Shaping a Minibinder Against a DUF222 Domain

The starting design is an 88-residue helical minibinder that lays its third and fourth helices against a DUF222 domain-containing protein from Streptosporangiales.

Target: MTYAELHALVEAADQNARRVVAQAALLLDLRGRQLSALRNTYPAWDIGHQGDPSGVLWWIAELRQPVTPELVAAGVSRMIRREDAIALAATLAWQTALLHTVRPVL

Starting binder: NKKKKKKRKILEVFTKIFQVIDENDGKIDLDEVSDLLDELEERVKELDDPDLYIVVIQLKNMAENGEEEKAIDFLYFLAEPVKEQVIQ

Predicted starting complex, target first:
């Protein structure tokens, strides 16, 4: 292996590392926009991410108000956790509809 | 294969919607977009993915209610996962 060949390998490795960093930054930006969209759409929920040691990114939502017995009976959850952003959005849609249909017992 | 073909049709509908929005200076012209949103709903129904279907209904409601920024956000929110599934 010549010195010129060694320099070419180092330059190729450096280019690949820059590409990987750029791809990671784009992915983080996309996930941030998705999270912002969910938070703006479903403000009754505290929405966030949670990574686990296996590398799975969890999408989580916690109801901002107390979960009363009436809400439990209607099927409202205190905490929602999904591996998929679309699945969380779908769950939040019908959970929020349940919140809007529940009336306090006087 | 059947699912991949159906997802490709859905991605084609998203592409048309984004083209219409781009041609309208980044805004939703409901007259032009409404038929495409109906087509999106039909293609997603054929996929038999109830979560995606529910969120497409939310997207249509946002657009019809004039919540333009939320609707555009949800277009991107939905299109990227579908694109990834088609490419893989």
């Amino acid at each position: 292996m010549t010195y010129a060949e060694l320099h070419a390998l180092v330059e190729a490795a450096d280019q690949n590392a820059r590409r990987v960093v750029a791809q990671a930054a784009l992915l983080l930006d996309l996930r941030g926009r998705q999270l912002s969209a969910l938070r703006n759409t479903y403000p009754a929920w505290d929405i966030g991410h949670q990574g686990d040691p296996s590398g799975v990114l969890w999408w989580i939502a916690e109801l901002r108000q107390p979960v009363t017995p009436e809400l439990v009976a209607a099927g409202v959850s205190r905490m929602i956790r999904r591996e998929d952003a679309i699945a969380l959005a779908a769950t939040l849609a019908w959970q929020t509809a349940l919140l809007h249909t529940v009336r306090p017992v006087l | 294969n059947k699912k991949k073909k159906k997802k490709r049709k859905i991605l084609e509908v998203f592409t048309k919607i984004f083209q219409v929005i781009d041609e309208n200076d980044g805004k939703i012209d409901l007259d032009e977009v409404s038929d495409l949103l109906d087509e999106l709903e039909e293609r997603v129904k054929e996929l038999d993915d109830p979560d995606l279907y529910i969120v497409v209904i939310q997207l249509k409601n946002m657009a019809e209610n004039g919540e333009e920024e939320k609707a555009i956000d949800f277009l991107y929110f939905l299109a990227e996962p579908v694109k990834e599934q088609v490419i893989q």

Binder helix 3 mainly covers the target's Ala87, Ala89, Ala90 and Ala93, while helix 4 reaches from target Ile86 across to the stretch between Leu30 and Thr41. All structures and binding effects here come from computation, not measurement. Each trial mutates the incumbent, the best binder so far, at several positions, so explanations are inferences and no mutation earns sole credit.

Trial 1 combines p.Leu52Phe, p.Val55Met and p.Glu80Gln. Leu52 grazes target Ile86, Val55 rests on target Ala89 and Ala90, and Glu80 lies against target Leu30. The set is expected to reduce affinity. No reliable binding pose emerges; the larger side chains may crowd helix 3 away from the alanines.

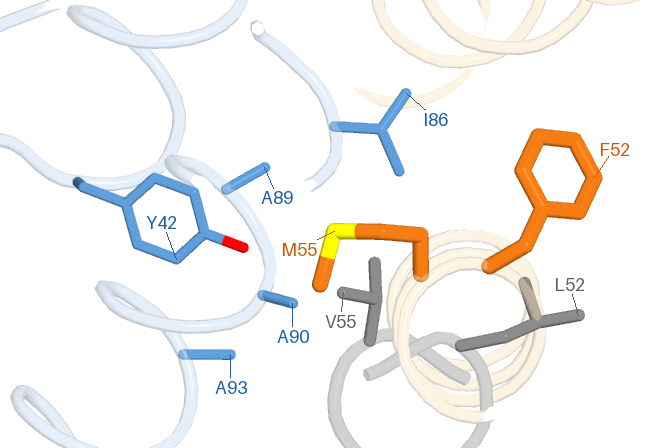
Mutations p.Val55Met and p.Leu52Phe near target Ile86, Ala89 and Ala90, with old side chains gray, new ones orange and target residues blue. The close-ups each come from a single predicted structure, whose polar contacts are dashed; the text counts only contacts that most of the models share.

Trial 2 makes p.Asp51Phe, p.Gln58Ile and p.Phe77Tyr. Asp51 meets target Ala87 and Ala90, Gln58 meets target Ala93, and Phe77 nestles among target Gln34, Leu38, Ala85, Ile86 and Ala89. Affinity is expected to fall sharply. The placement is uncertain, but tyrosine could bring a hydroxyl into largely nonpolar surroundings.

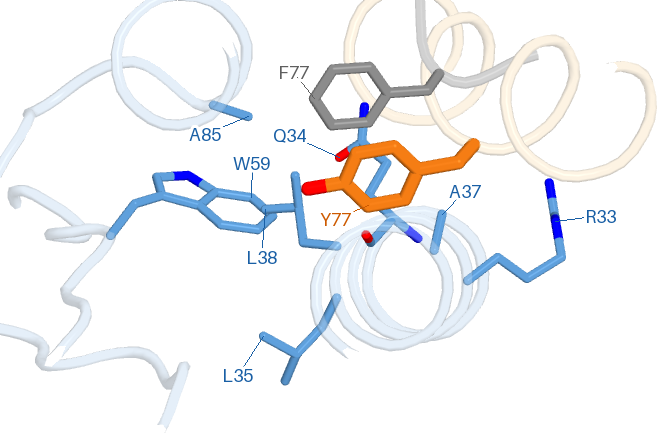
Mutation p.Phe77Tyr, overlaid on the incumbent's pose, near target Gln34, Leu38 and Ala85.

Trial 3 introduces p.Lys6Arg, p.Glu80Asp and p.Ile87Asn. Only Glu80 has a steady target contact, with Leu30. These mutations are expected to enhance affinity, and all are carried forward. Asp80 keeps that contact and forms a salt bridge with target Arg33, perhaps because the shorter acid positions its charge better. The other two remain off the interface, while binder Asp51 gains a salt bridge with target Arg82.

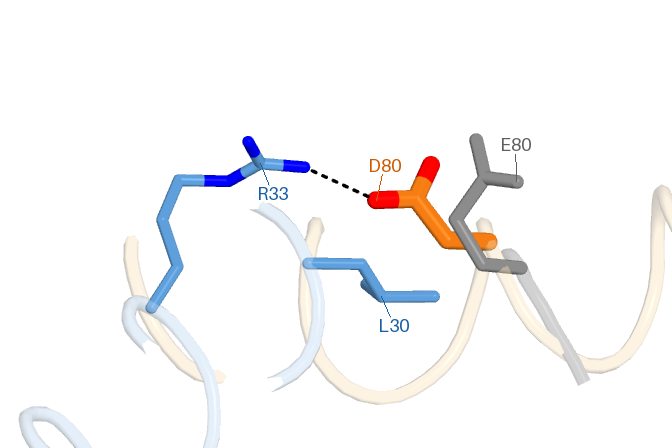
Mutation p.Glu80Asp beside target Leu30 and Arg33.

Trial 4 tests p.Ile54Tyr, p.Phe74Tyr and p.Pro81Phe. The original residues touch target Ala90, Ala37 with Thr41, and Ile86, respectively. A large loss of affinity is expected. The model cannot place this binder with confidence, and added bulk may keep the surfaces apart.

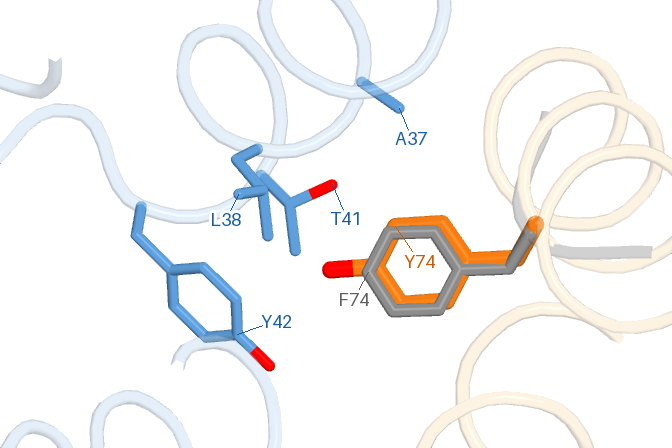
Mutation p.Phe74Tyr, overlaid on the incumbent's pose, near target Ala37 and Thr41.

Trial 5 brings p.Leu78His, p.Asp80Thr and p.Glu84Tyr. Leu78 leans on target Ile86, Asp80 engages target Leu30 and Arg33, and Glu84 has no steady partner. Together they are expected to reduce affinity greatly. No dependable pose results. Threonine cannot form the salt bridge, and histidine probably suits Ile86 less than leucine does.

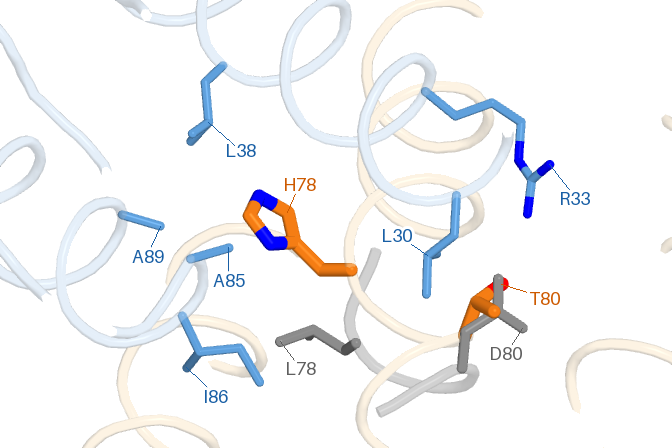
Mutations p.Asp80Thr and p.Leu78His, overlaid on the incumbent's pose, near target Leu30, Arg33 and Ile86.

Trial 6 applies p.Leu52Val, p.Gln58Asp and p.Phe77Trp. Leu52 now presses on target Ile86, Gln58 on target Ala93, and Phe77 fills its pocket. Much weaker binding is expected. With the pose unresolved, one plausible cause is that tryptophan outgrows the pocket.

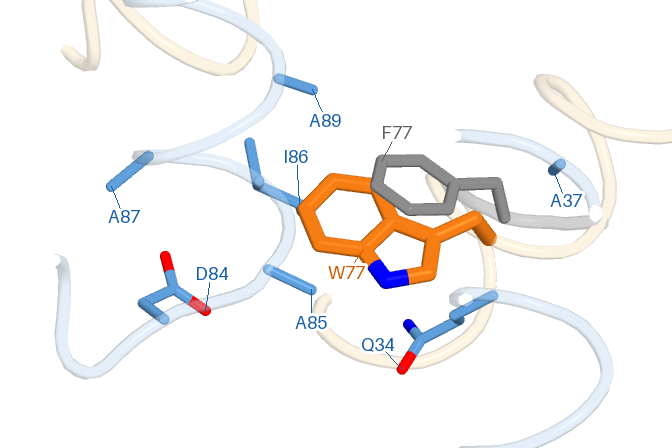
Mutation p.Phe77Trp, overlaid on the incumbent's pose, near target Gln34, Ala85, Ile86 and Ala89.

Trial 7 joins p.Asp31Glu, p.Gln58Thr and p.Pro81Ser. Asp31, in helix 2, makes no lasting target contact; Gln58 touches target Ala93 and Pro81 target Ile86. The variant is expected to enhance affinity and becomes the incumbent. Ser81 retains Ile86 and hydrogen-bonds to target Gln34, Thr58 only brushes target Tyr42 and Ala93, and Glu31 stays uninvolved. Binder Glu84 gains target Leu30 and a salt bridge with target Arg31. Binder Phe77 trades Ile86 for target Ala37, which binder Phe74 releases. Replacing proline may let helix 4 settle differently.

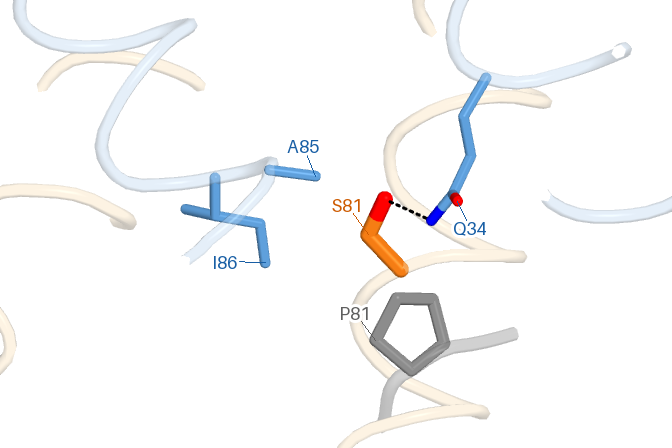
Mutation p.Pro81Ser beside target Gln34 and Ile86.

Trial 8 comprises p.Asp51Asn, p.Val55Ala and p.Ser81His. Asp51 pairs with target Arg82, Val55 covers target Ala89 and Ala90, and Ser81 contacts target Gln34 and Ile86. This combination is expected to reduce affinity substantially. Asn51 still packs but lacks the salt bridge, Ala55 loses steady contact, and His81 keeps only Ile86. Binder Glu84 also loses a hydrogen bond to Gln34. New contacts elsewhere, including binder Asp73 with target Asn40, apparently cannot compensate.

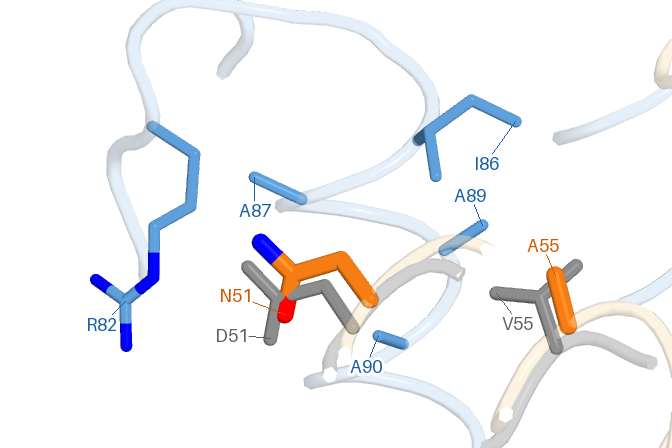
Mutations p.Asp51Asn and p.Val55Ala near target Arg82, Ala89 and Ala90.

Trial 9 makes p.Leu52Met, p.Phe74Val and p.Val82Ala. Leu52 contacts target Ile86, Val82 skims it, and Phe74 lies on target Thr41 and Tyr42. Expected affinity drops steeply. No trustworthy pose is found; valine probably cannot cover the surface that the ring does.

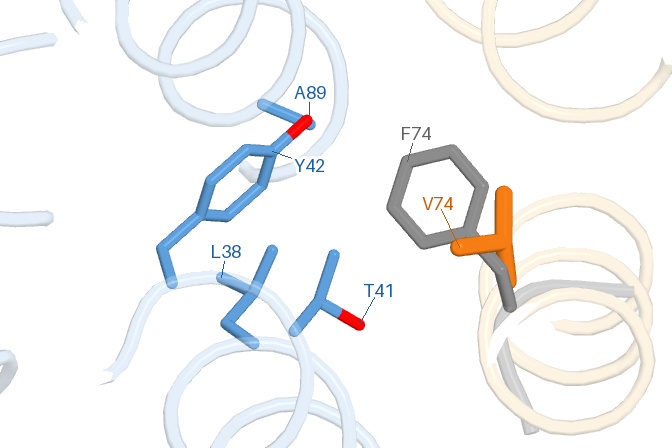
Mutation p.Phe74Val, overlaid on the incumbent's pose, near target Thr41 and Tyr42.

Trial 10 combines p.Asp51Asn, p.Ile54Phe and p.Phe77Leu. Asp51 holds target Arg82, Ile54 touches target Ala90, and Phe77 spans target Gln34, Ala37, Leu38, Ala85 and Ala89. The mutations are expected to reduce affinity markedly. Phe54 adds target Ala93 and Trp94, but the Arg82 bridge disappears and Leu77 reaches only target Gln34 and Ile86. An underfilled pocket and a lost charge pair likely outweigh the extra packing.

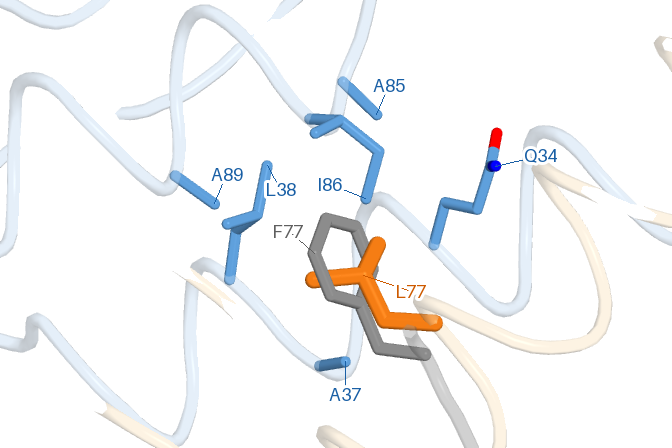
Mutation p.Phe77Leu among target Gln34, Ala37, Leu38 and Ile86.

Trial 11 introduces p.Phe18Leu, p.Ile28Met and p.Asp73Glu. Phe18 in helix 1 and Ile28 in a loop lack steady target contacts, and Asp73 hardly reaches target Ala37 and Asn40. Enhanced affinity is expected, so all three join the incumbent. Glu73 packs against both residues and hydrogen-bonds to target Ser36 and Asn40, its extra methylene probably supplying the reach. Leu18 and Met28 stay off the interface, and binder Glu84 loses target Leu30.

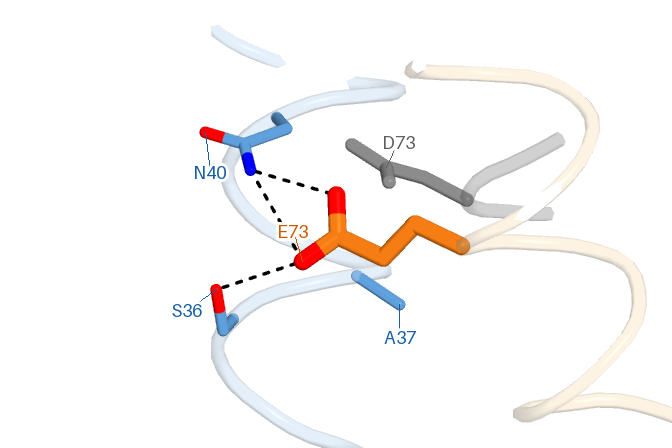
Mutation p.Asp73Glu beside target Ser36, Ala37 and Asn40.

Trial 12 tests p.Asp51Gln, p.Glu73Asp and p.Ser81Glu. The existing residues bond to target Arg82, Ser36 with Asn40, and Gln34, respectively. The trio is expected to reduce affinity severely. Gln51 merely grazes target Tyr42 and nearby alanines, while Asp73 and Glu81 hold no steady contact. Losing these polar anchors together probably lets the binder shift.

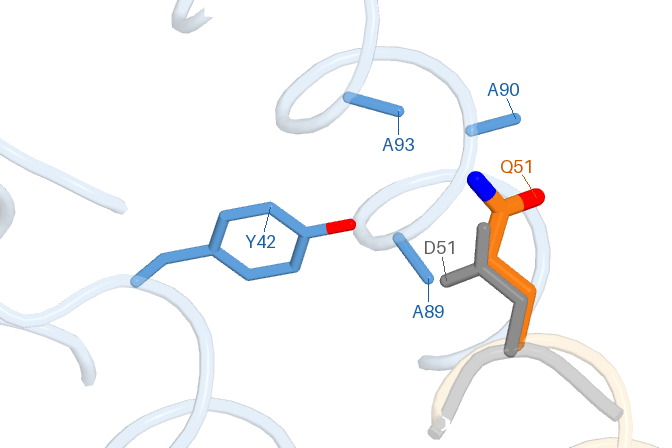
Mutation p.Asp51Gln, with the incumbent overlaid on the new pose, near target Tyr42, Ala89, Ala90 and Ala93.

Trial 13 applies p.Met62Leu, p.Glu73Asp and p.Gln85Met. Met62 rests on target Thr41, Glu73 bonds to target Ser36 and Asn40, and Gln85 bonds to target Asp84. Affinity is expected to decline. Leu62 scarcely meets Thr41, Asp73 keeps its bond to Asn40 but not Ser36, and Met85 cannot replace the Asp84 hydrogen bond. Both reach and polarity seem to matter here.

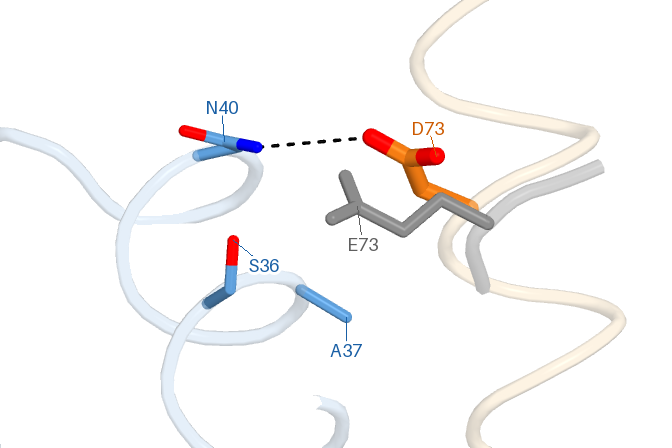
Mutation p.Glu73Asp near target Ser36, Ala37 and Asn40.

Trial 14 brings p.Thr58Ile, p.Phe74His and p.Phe77Tyr. Thr58 brushes target Tyr42 and Ala93, Phe74 covers target Thr41, and Phe77 occupies its pocket. A major reduction in affinity is expected. The pose is unreliable, though making both rings more polar plausibly weakens the hydrophobic center.

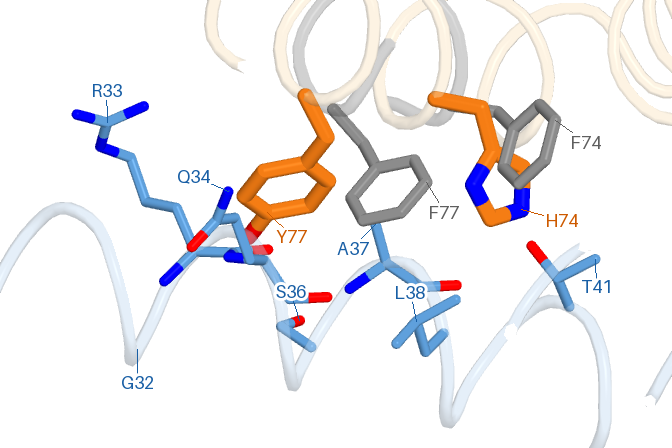
Mutations p.Phe77Tyr and p.Phe74His, overlaid on the incumbent's pose, near target Gln34, Ala37, Leu38 and Thr41.

Trial 15 makes p.Ile54Val, p.Val55Ala and p.Asp80Gly. Ile54 and Val55 share target Ala90, Val55 also covers target Ala89, and Asp80 pairs with target Arg33. These changes are expected to reduce affinity. Val54 retains Ala90, but Ala55 only skims target Ile86 and Gly80 forfeits the salt bridge. Glycine may also loosen helix 4.

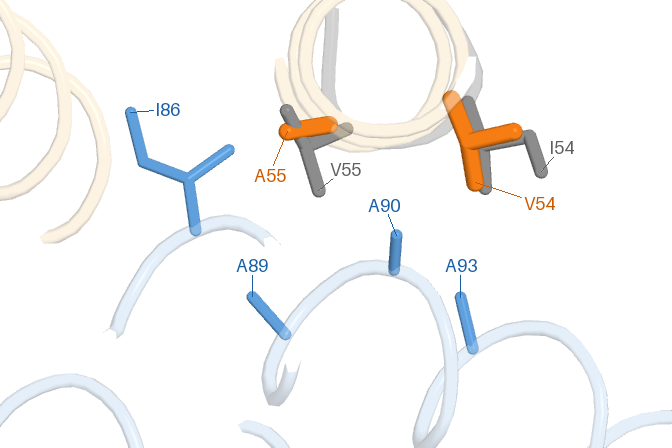
Mutations p.Ile54Val and p.Val55Ala near target Ile86, Ala89 and Ala90.

Trial 16 combines p.Thr58Val, p.Glu73Lys and p.Ser81Asp. Thr58 lightly touches target Tyr42 and Ala93, Glu73 bonds to target Ser36 and Asn40, and Ser81 to target Gln34. The variant is expected to bind far more weakly. Without a credible pose, contacts cannot explain this, although lysine cannot accept hydrogen bonds as glutamate does.

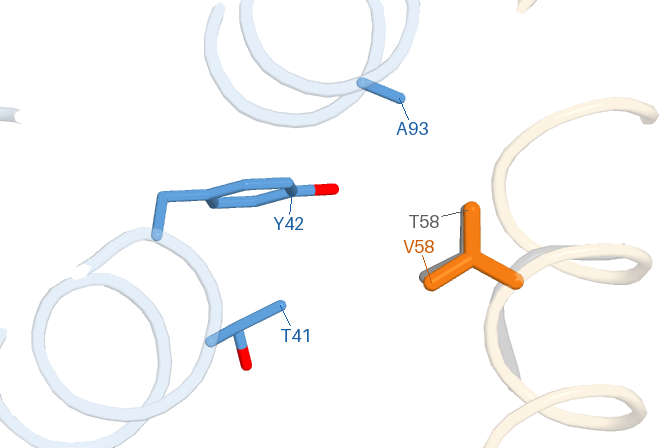
Mutation p.Thr58Val, overlaid on the incumbent's pose, near target Thr41, Tyr42 and Ala93.

The best design is therefore the incumbent from trial 11, which also carries the mutations of trials 3 and 7. Its interface is modelled with confidence, and its affinity is expected to be much higher than the starting design's.

Final binder: NKKKKRKRKILEVFTKILQVIDENDGKMDLEEVSDLLDELEERVKELDDPDLYIVVITLKNMAENGEEEKAIEFLYFLADSVKEQVNQ

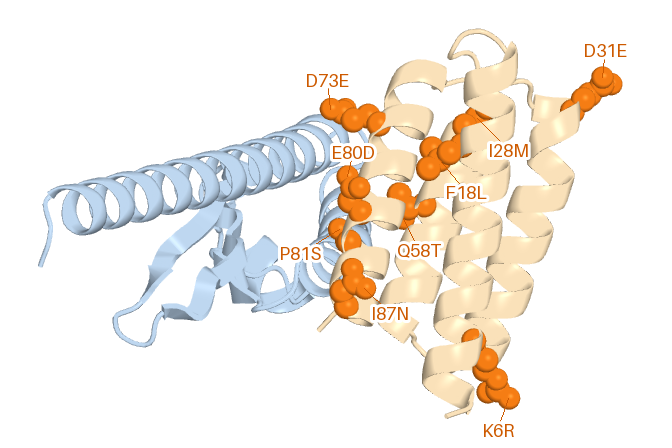
The final complex, with the target pale blue, the binder pale orange and side chains that differ from the start as orange spheres.

For this target, the predictions favor a closely fitted hydrophobic center. Binder Phe77 fills the pocket around target Leu38, while Phe74 and Met62 cover target Thr41. Medium-sized aliphatic residues, Leu52, Ile54 and Val55, suit the target's Ile86, Ala89 and Ala90.

Around that center, the predictions favor polar groups of matching charge and length. Binder Asp51, Asp80 and Glu84 pair with target Arg82, Arg33 and Arg31, respectively. Binder Glu73 reaches target Ser36 and Asn40, the small Ser81 bonds to target Gln34, and binder Gln85 bonds to target Asp84. Although no mutation is tested alone, the pattern argues against replacing either interface phenylalanine, enlarging or shrinking the helix 3 aliphatics, neutralizing the paired acids, shortening Glu73, or putting bulk or charge at position 81.